Engineer: How does a helical minibinder grip a surface of strands where charged, hydroxyl and greasy side chains sit side by side? The target is a DUF6908 domain-containing protein.

Target: MANIYSRIYKKLEGLGVMDVTESVHLKSQGFMDLVIERLQENHYSLTHYFEQNGDLCPDPDMTIKIVPEMKIAEALTYQDQFCYRVVYPDLEHVNIKAKKELNAFLDQWLSNLKEQGFTWYKVPR

Starting binder: NVSEERAIREIEEFVEELEEQEDLSEDALDELYSNFIDRIKRRYGLSDKELRFLFKKVRVIRPEFRNSPAFQRLMFFLRRRSRRRR

Modelled complex:
């Protein structure tokens, strides 16, 4: 399966995202910290946190859904300081533009995270 | 976790109550959000990061909240409030 959703799944797997049971906080010199959270079964968030004067500044934050039996994953939401985007505004509708753009962003973001050294494979639990 | 479940229920109830109120000024909404955030953090011993984590869980658990203006404003307020603490 050579579609973007399979590619996203493989990149998440390579970063160890599915191994997170609650939360892990990753650091890589020169880059914003990355927090991976398991929100519910097959649902995770990826968040860059920037601390400013002791305050949390999440930018960006994405929620991701996994379908392990099909080995695919997709973006559900995106949030930064300026906007909030939702792929599925309700159970019956999809925002096609958001689906395309957010999954393309996620696909690229995961590649950047790997290149930047964010890998959850040696972090104590 | 009983504490987490109680906190999630309080968040759900707050959002539902706000969705039923249509005529609040921005200042009144900011005050309500600030008071709610302070109360829930104090009651459950939560940091801003932990509270944001619970908000994200609520959004996954209650799909109807994904597009809720009240809920989205609450999440945005938490981020803005952190900047104002300086």

Analyst: Structures and binding effects here are computed, with no experimental test. Every change is in the binder, and the partners it touches are the target's.

Engineer: Round one changes lysine 49 to arginine, arginine 66 to methionine and asparagine 67 to glycine. What happens?

Analyst: Lys49, on helix 3, touches His25, Val35 and target Tyr49. In the following loop, Arg66 hydrogen-bonds to Tyr84 and Tyr88, and Asn67 meets Pro89. The variant far outperforms the start in silico and becomes the working design. Met66 keeps the Tyr84 bond and nestles against Leu76, Thr77 and Val86, Gly67 bonds to Pro89's backbone, and Arg49 makes little contact. A snugger loop may explain the gain.

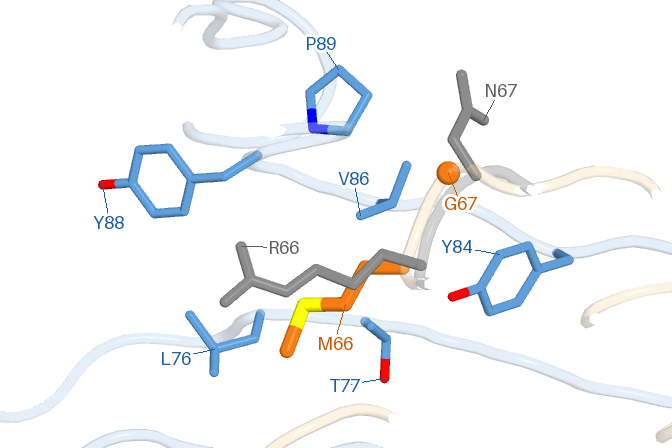
Arginine 66 to methionine and asparagine 67 to glycine, with old side chains gray, new orange, and target residues including Leu76, Val86 and Pro89 blue. Each close-up shows one of several predicted models, with close polar atoms joined by dashes; a bond that most other predictions lack is treated as absent in the text.

Engineer: And glutamate 64 to leucine, glutamine 72 to methionine and arginine 79 to glutamate?

Analyst: Loop residue Glu64 grazes Asp90 and Leu91. On helix 4, Gln72 touches Tyr84, and Arg79 touches Pro58 and Gln81. This underperforms in silico. Leu64 gains packing and Met72 keeps Tyr84, but Glu79 cannot donate arginine's hydrogen bond to Pro58's backbone, a possible cost.

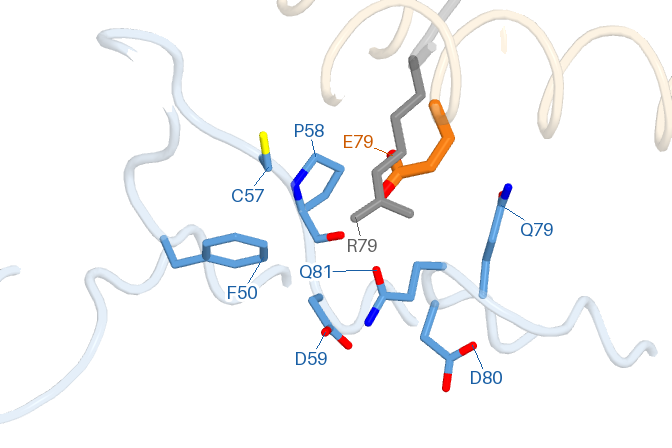
Arginine 79 to glutamate, near target Pro58 and Gln81.

Engineer: What about phenylalanine 53 to methionine, lysine 56 to isoleucine and phenylalanine 76 to tyrosine?

Analyst: On helix 3, Phe53 rests against Glu37 and Leu39, while Lys56 forms salt bridges with Glu37 and Asp61 and hydrogen bonds with Ser45 and Thr47. Phe76 meets Gln79 and Tyr84. Predicted binding is far weaker, with no reliable placement. Isoleucine may leave that polar cluster unsatisfied.

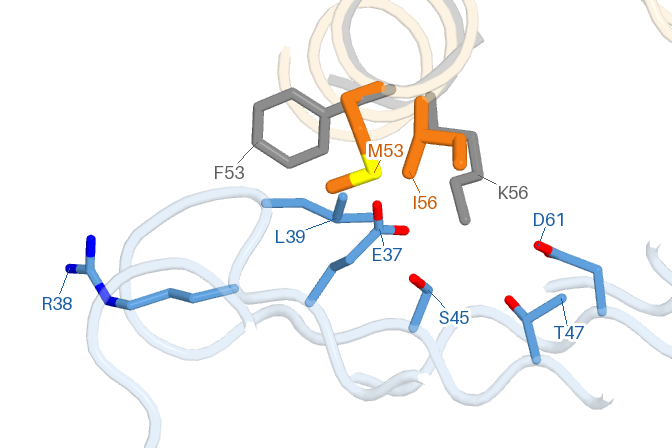
Lysine 56 to isoleucine and phenylalanine 53 to methionine, overlaid on the earlier pose near target Glu37 and Asp61.

Engineer: Arginine 52 to leucine, phenylalanine 53 to histidine and lysine 56 to tryptophan?

Analyst: Arg52, also on helix 3, touches Pro58 and shares Asp61 with Lys56, while Phe53 covers Leu39. The variant greatly underperforms in silico. Its position is uncertain, perhaps because both positive partners of Asp61 disappear.

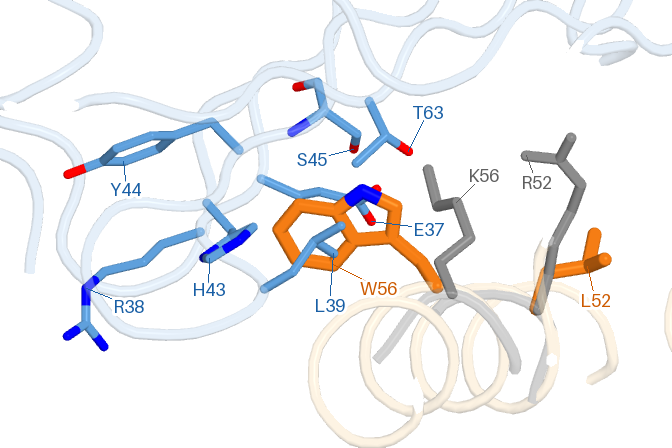
Lysine 56 to tryptophan and arginine 52 to leucine, overlaid on the earlier pose near target Glu37 and Ser45.

Engineer: How about arginine 52 to lysine, arginine 59 to tyrosine and methionine 66 to lysine?

Analyst: Arg52 pairs with Asp61, Arg59 on helix 3 leans on Tyr84, and Met66 meets Leu76 and Val86. This is predicted to bind far more weakly, and its contacts are unresolved. Lysine's charge may suit methionine's greasy patch poorly.

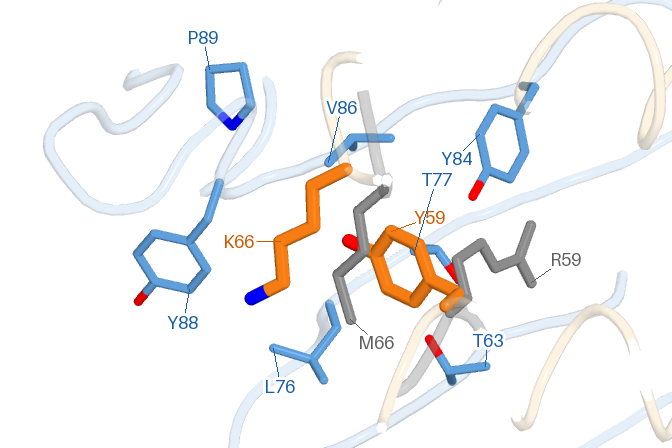
Arginine 59 to tyrosine and methionine 66 to lysine, near target Tyr84 and Val86.

Engineer: Arginine 49 to lysine, arginine 52 to methionine and lysine 56 to arginine?

Analyst: Arg49 brushes His25 and target Tyr49, while Arg52 and Lys56 engage Asp61. It underperforms heavily in silico, without a dependable pose. Arginine keeps the charge at 56, but its broader tip may fit badly, or losing Arg52 may matter.

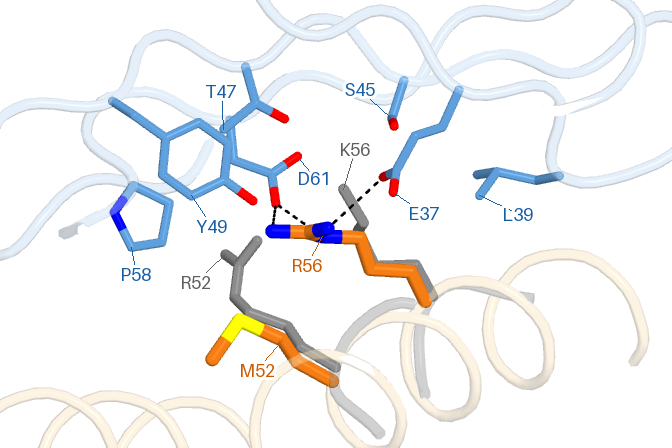
Lysine 56 to arginine and arginine 52 to methionine, near target Glu37 and Asp61.

Engineer: What follows from lysine 57 to histidine, glutamine 72 to serine and arginine 79 to glutamine?

Analyst: Lys57, on helix 3, and Arg79 bond to the backbones of Leu39 and Pro58 respectively, and Gln72 touches Tyr84. Modelled binding is much weaker. The binder shifts: His57 has no lasting contact, Ser72 bonds to Asp59 and Gln81, and Gln79 meets Phe82. The lost bonds may have helped orient it.

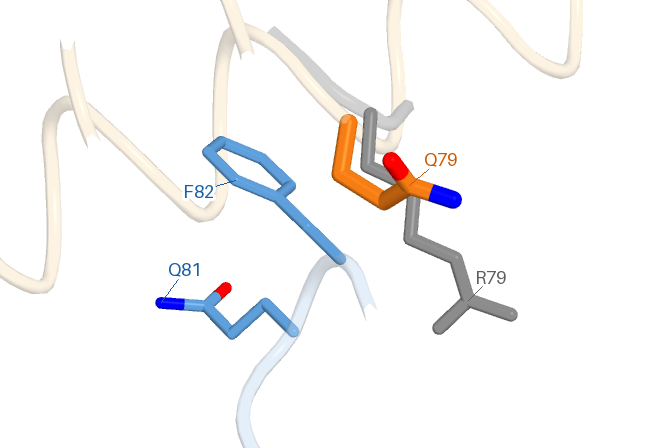
Arginine 79 to glutamine near target Gln81 and Phe82, with the old binder overlaid on the new pose.

Engineer: And arginine 52 to tyrosine alone?

Analyst: Arg52 has its Asp61 salt bridge and Pro58 contact. Tyrosine is predicted to bind more tightly and joins the working design. Its ring lies against target Tyr49, Leu56 and Pro58, and it hydrogen-bonds to Asp61 and Gln79. It probably helps by covering nonpolar surface while still satisfying the acid.

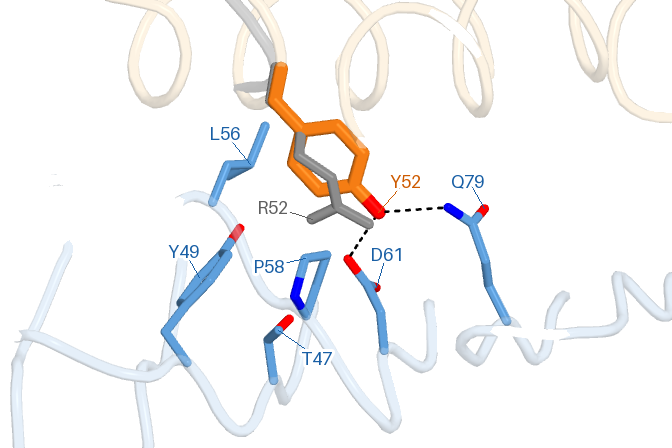
Arginine 52 to tyrosine, near target Tyr49, Leu56 and Asp61.

Engineer: Lysine 56 to glutamate, arginine 59 to glutamine and arginine 80 to lysine?

Analyst: Lys56 bridges the acids, Arg59 touches Tyr84, and Arg80, in the tail, lacks a regular partner. Computed binding is far weaker, with no clear docking. Glutamate would probably be repelled by Glu37 and Asp61.

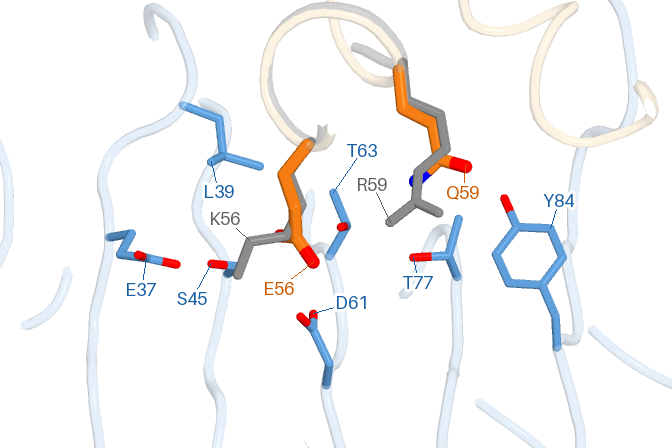
Lysine 56 to glutamate and arginine 59 to glutamine, overlaid on the earlier pose near target Glu37, Asp61 and Tyr84.

Engineer: What of lysine 56 to leucine, glutamate 64 to alanine and arginine 79 to isoleucine?

Analyst: Lys56 occupies its polar cluster, Glu64 skims Asp90, and Arg79 bonds to the Pro58 and Asp80 backbones. This round falls far short in silico, underperforming with no trustworthy pose. A likely reason is that hydrocarbon side chains cannot replace those polar bonds.

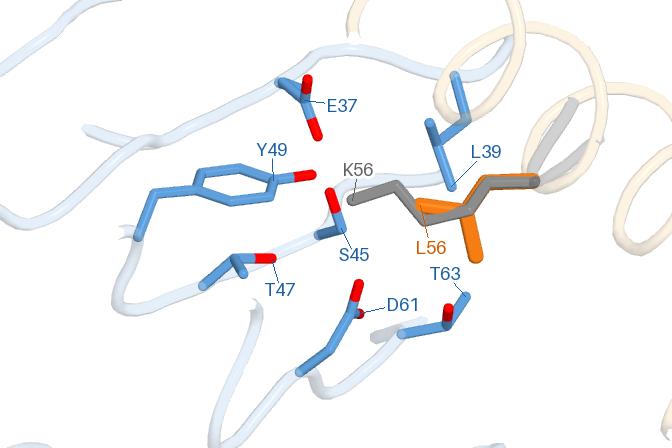
Lysine 56 to leucine, overlaid on the earlier pose near target Glu37 and Asp61.

Engineer: Arginine 49 to glutamine, tyrosine 52 to arginine and glutamate 64 to arginine?

Analyst: Arg49 and Tyr52 both lie against target Tyr49 and Leu56, while Glu64 hardly reaches Asp90. Weaker binding is predicted. All three replacements make only glancing contact, suggesting that the lost packing matters.

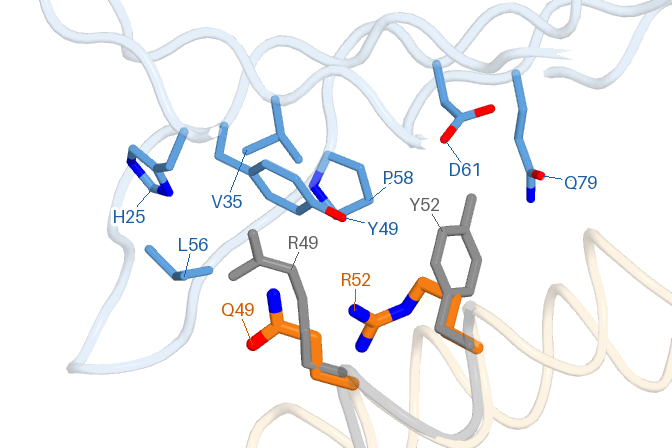
Tyrosine 52 to arginine and arginine 49 to glutamine, near target Tyr49 and Leu56.

Engineer: How do phenylalanine 53 to valine, serine 68 to aspartate and arginine 83 to glutamine fare?

Analyst: Phe53 touches Glu37 and Leu39; the other two sit in loops without steady partners. The variant outperforms in silico, and all three enter the working design. Val53 makes little contact, and Asp68 and Gln83 none that persists. However, binder Arg79 gains a backbone bond to Leu56, Arg80 a salt bridge to Asp55, and Arg81 contact with Gly54. The benefit may be indirect, and no single change can claim it.

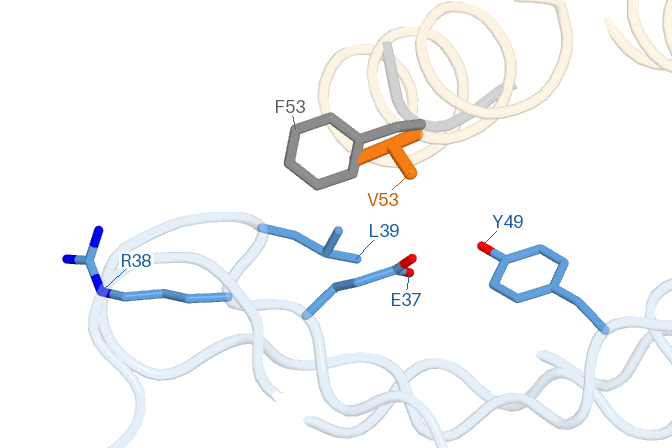
Phenylalanine 53 to valine, near target Glu37 and Leu39.

Engineer: Lysine 56 to phenylalanine by itself?

Analyst: Lys56 bonds to both acids and to target Ser45, Thr47 and Tyr49. Predicted binding weakens greatly, leaving no convincing placement. This isolates position 56: the ring offers neither charge nor hydrogen-bond donors, which the cluster apparently needs.

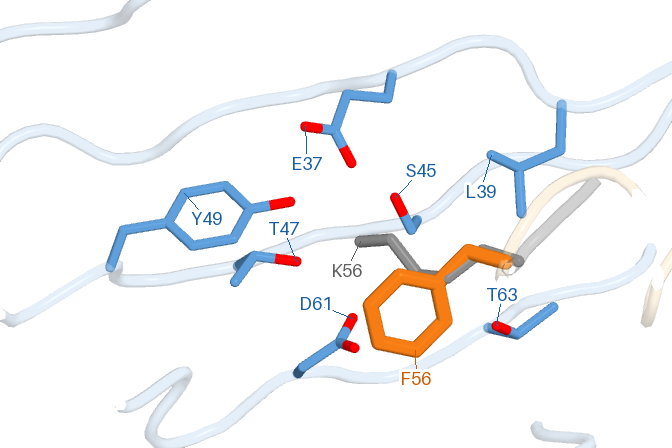
Lysine 56 to phenylalanine, overlaid on the earlier pose near target Glu37, Thr47 and Asp61.

Engineer: Glutamate 26 to glutamine?

Analyst: Glu26, on helix 2, has no stable target contact. The variant performs about equally in silico and is not kept. Gln26 finds no partner either, so this charge seems unimportant.

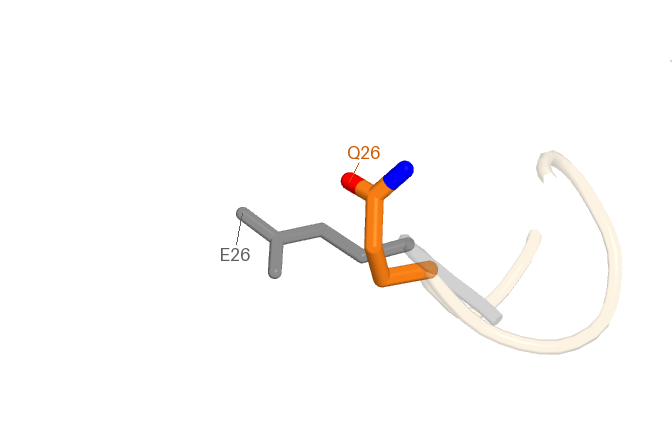
Glutamate 26 to glutamine, with no target residue close enough to draw.

Engineer: And aspartate 48 to tyrosine, tyrosine 52 to phenylalanine and valine 53 to isoleucine?

Analyst: Along helix 3, Asp48 grazes Leu56, Tyr52 bonds to Asp61, and Val53 brushes Glu37. The combination underperforms in silico. Tyr48 scarcely reaches Asp55, and Ile53 meets Glu37. Phe52 lacks the hydroxyl for Asp61, and binder Lys56 loses its Thr47 and Tyr49 bonds, plausibly explaining the decline.

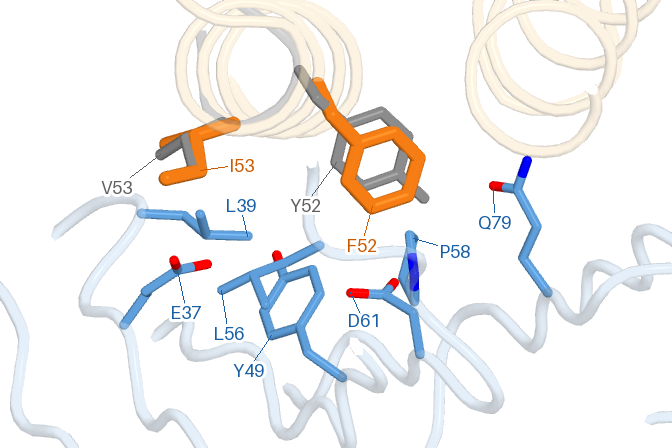
Tyrosine 52 to phenylalanine and valine 53 to isoleucine, near target Glu37, Pro58 and Asp61.

Engineer: What does methionine 66 to arginine do?

Analyst: Met66 sits against Leu76 and Val86. The reversal is predicted to bind more weakly. Arg66 keeps the backbone bond to Tyr84 but trades that patch for Pro89, and the binder's tail loses contacts. Nonpolar packing seems preferable here, so methionine stays.

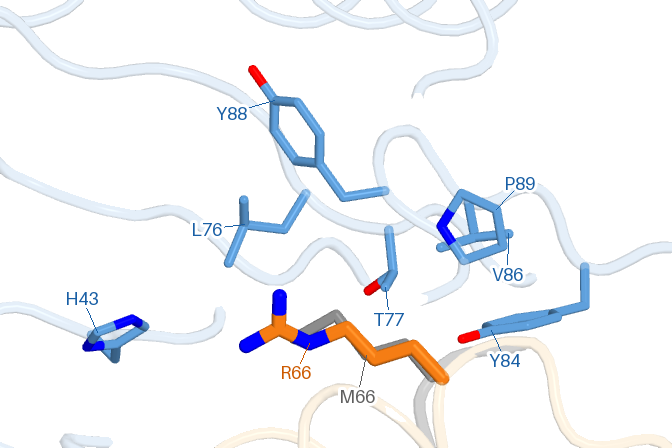
Methionine 66 to arginine, near target Leu76, Val86 and Pro89.

Engineer: Which design is best overall?

Analyst: The one carrying the changes from rounds one, eight and twelve, which far outperforms the start in silico: NVSEERAIREIEEFVEELEEQEDLSEDALDELYSNFIDRIKRRYGLSDRELYVLFKKVRVIRPEFMGDPAFQRLMFFLRRRSQRRR

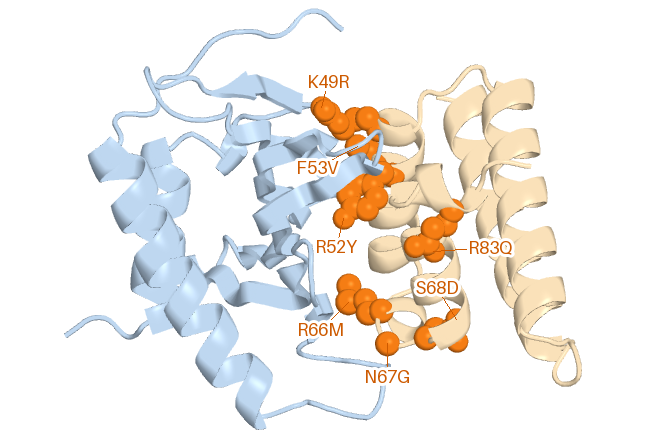
The final complex, with the target pale blue, the binder pale orange and side chains differing from the start as orange spheres.

Engineer: So what does this target want?

Analyst: The predictions favor lysine at binder position 56, between target Glu37 and Asp61 and their neighbouring hydroxyls. They favor tyrosine at 52, combining packing with a hydrogen bond, and nonpolar methionine at 66 against Leu76 and Val86. Binder Gly67 and Arg79 through Ser82 add polar bonds at the edges, though their separate contributions are untested. They argue against replacing Lys56, putting charge at 66, or combinations that give up the bonds of Tyr52 or Arg79.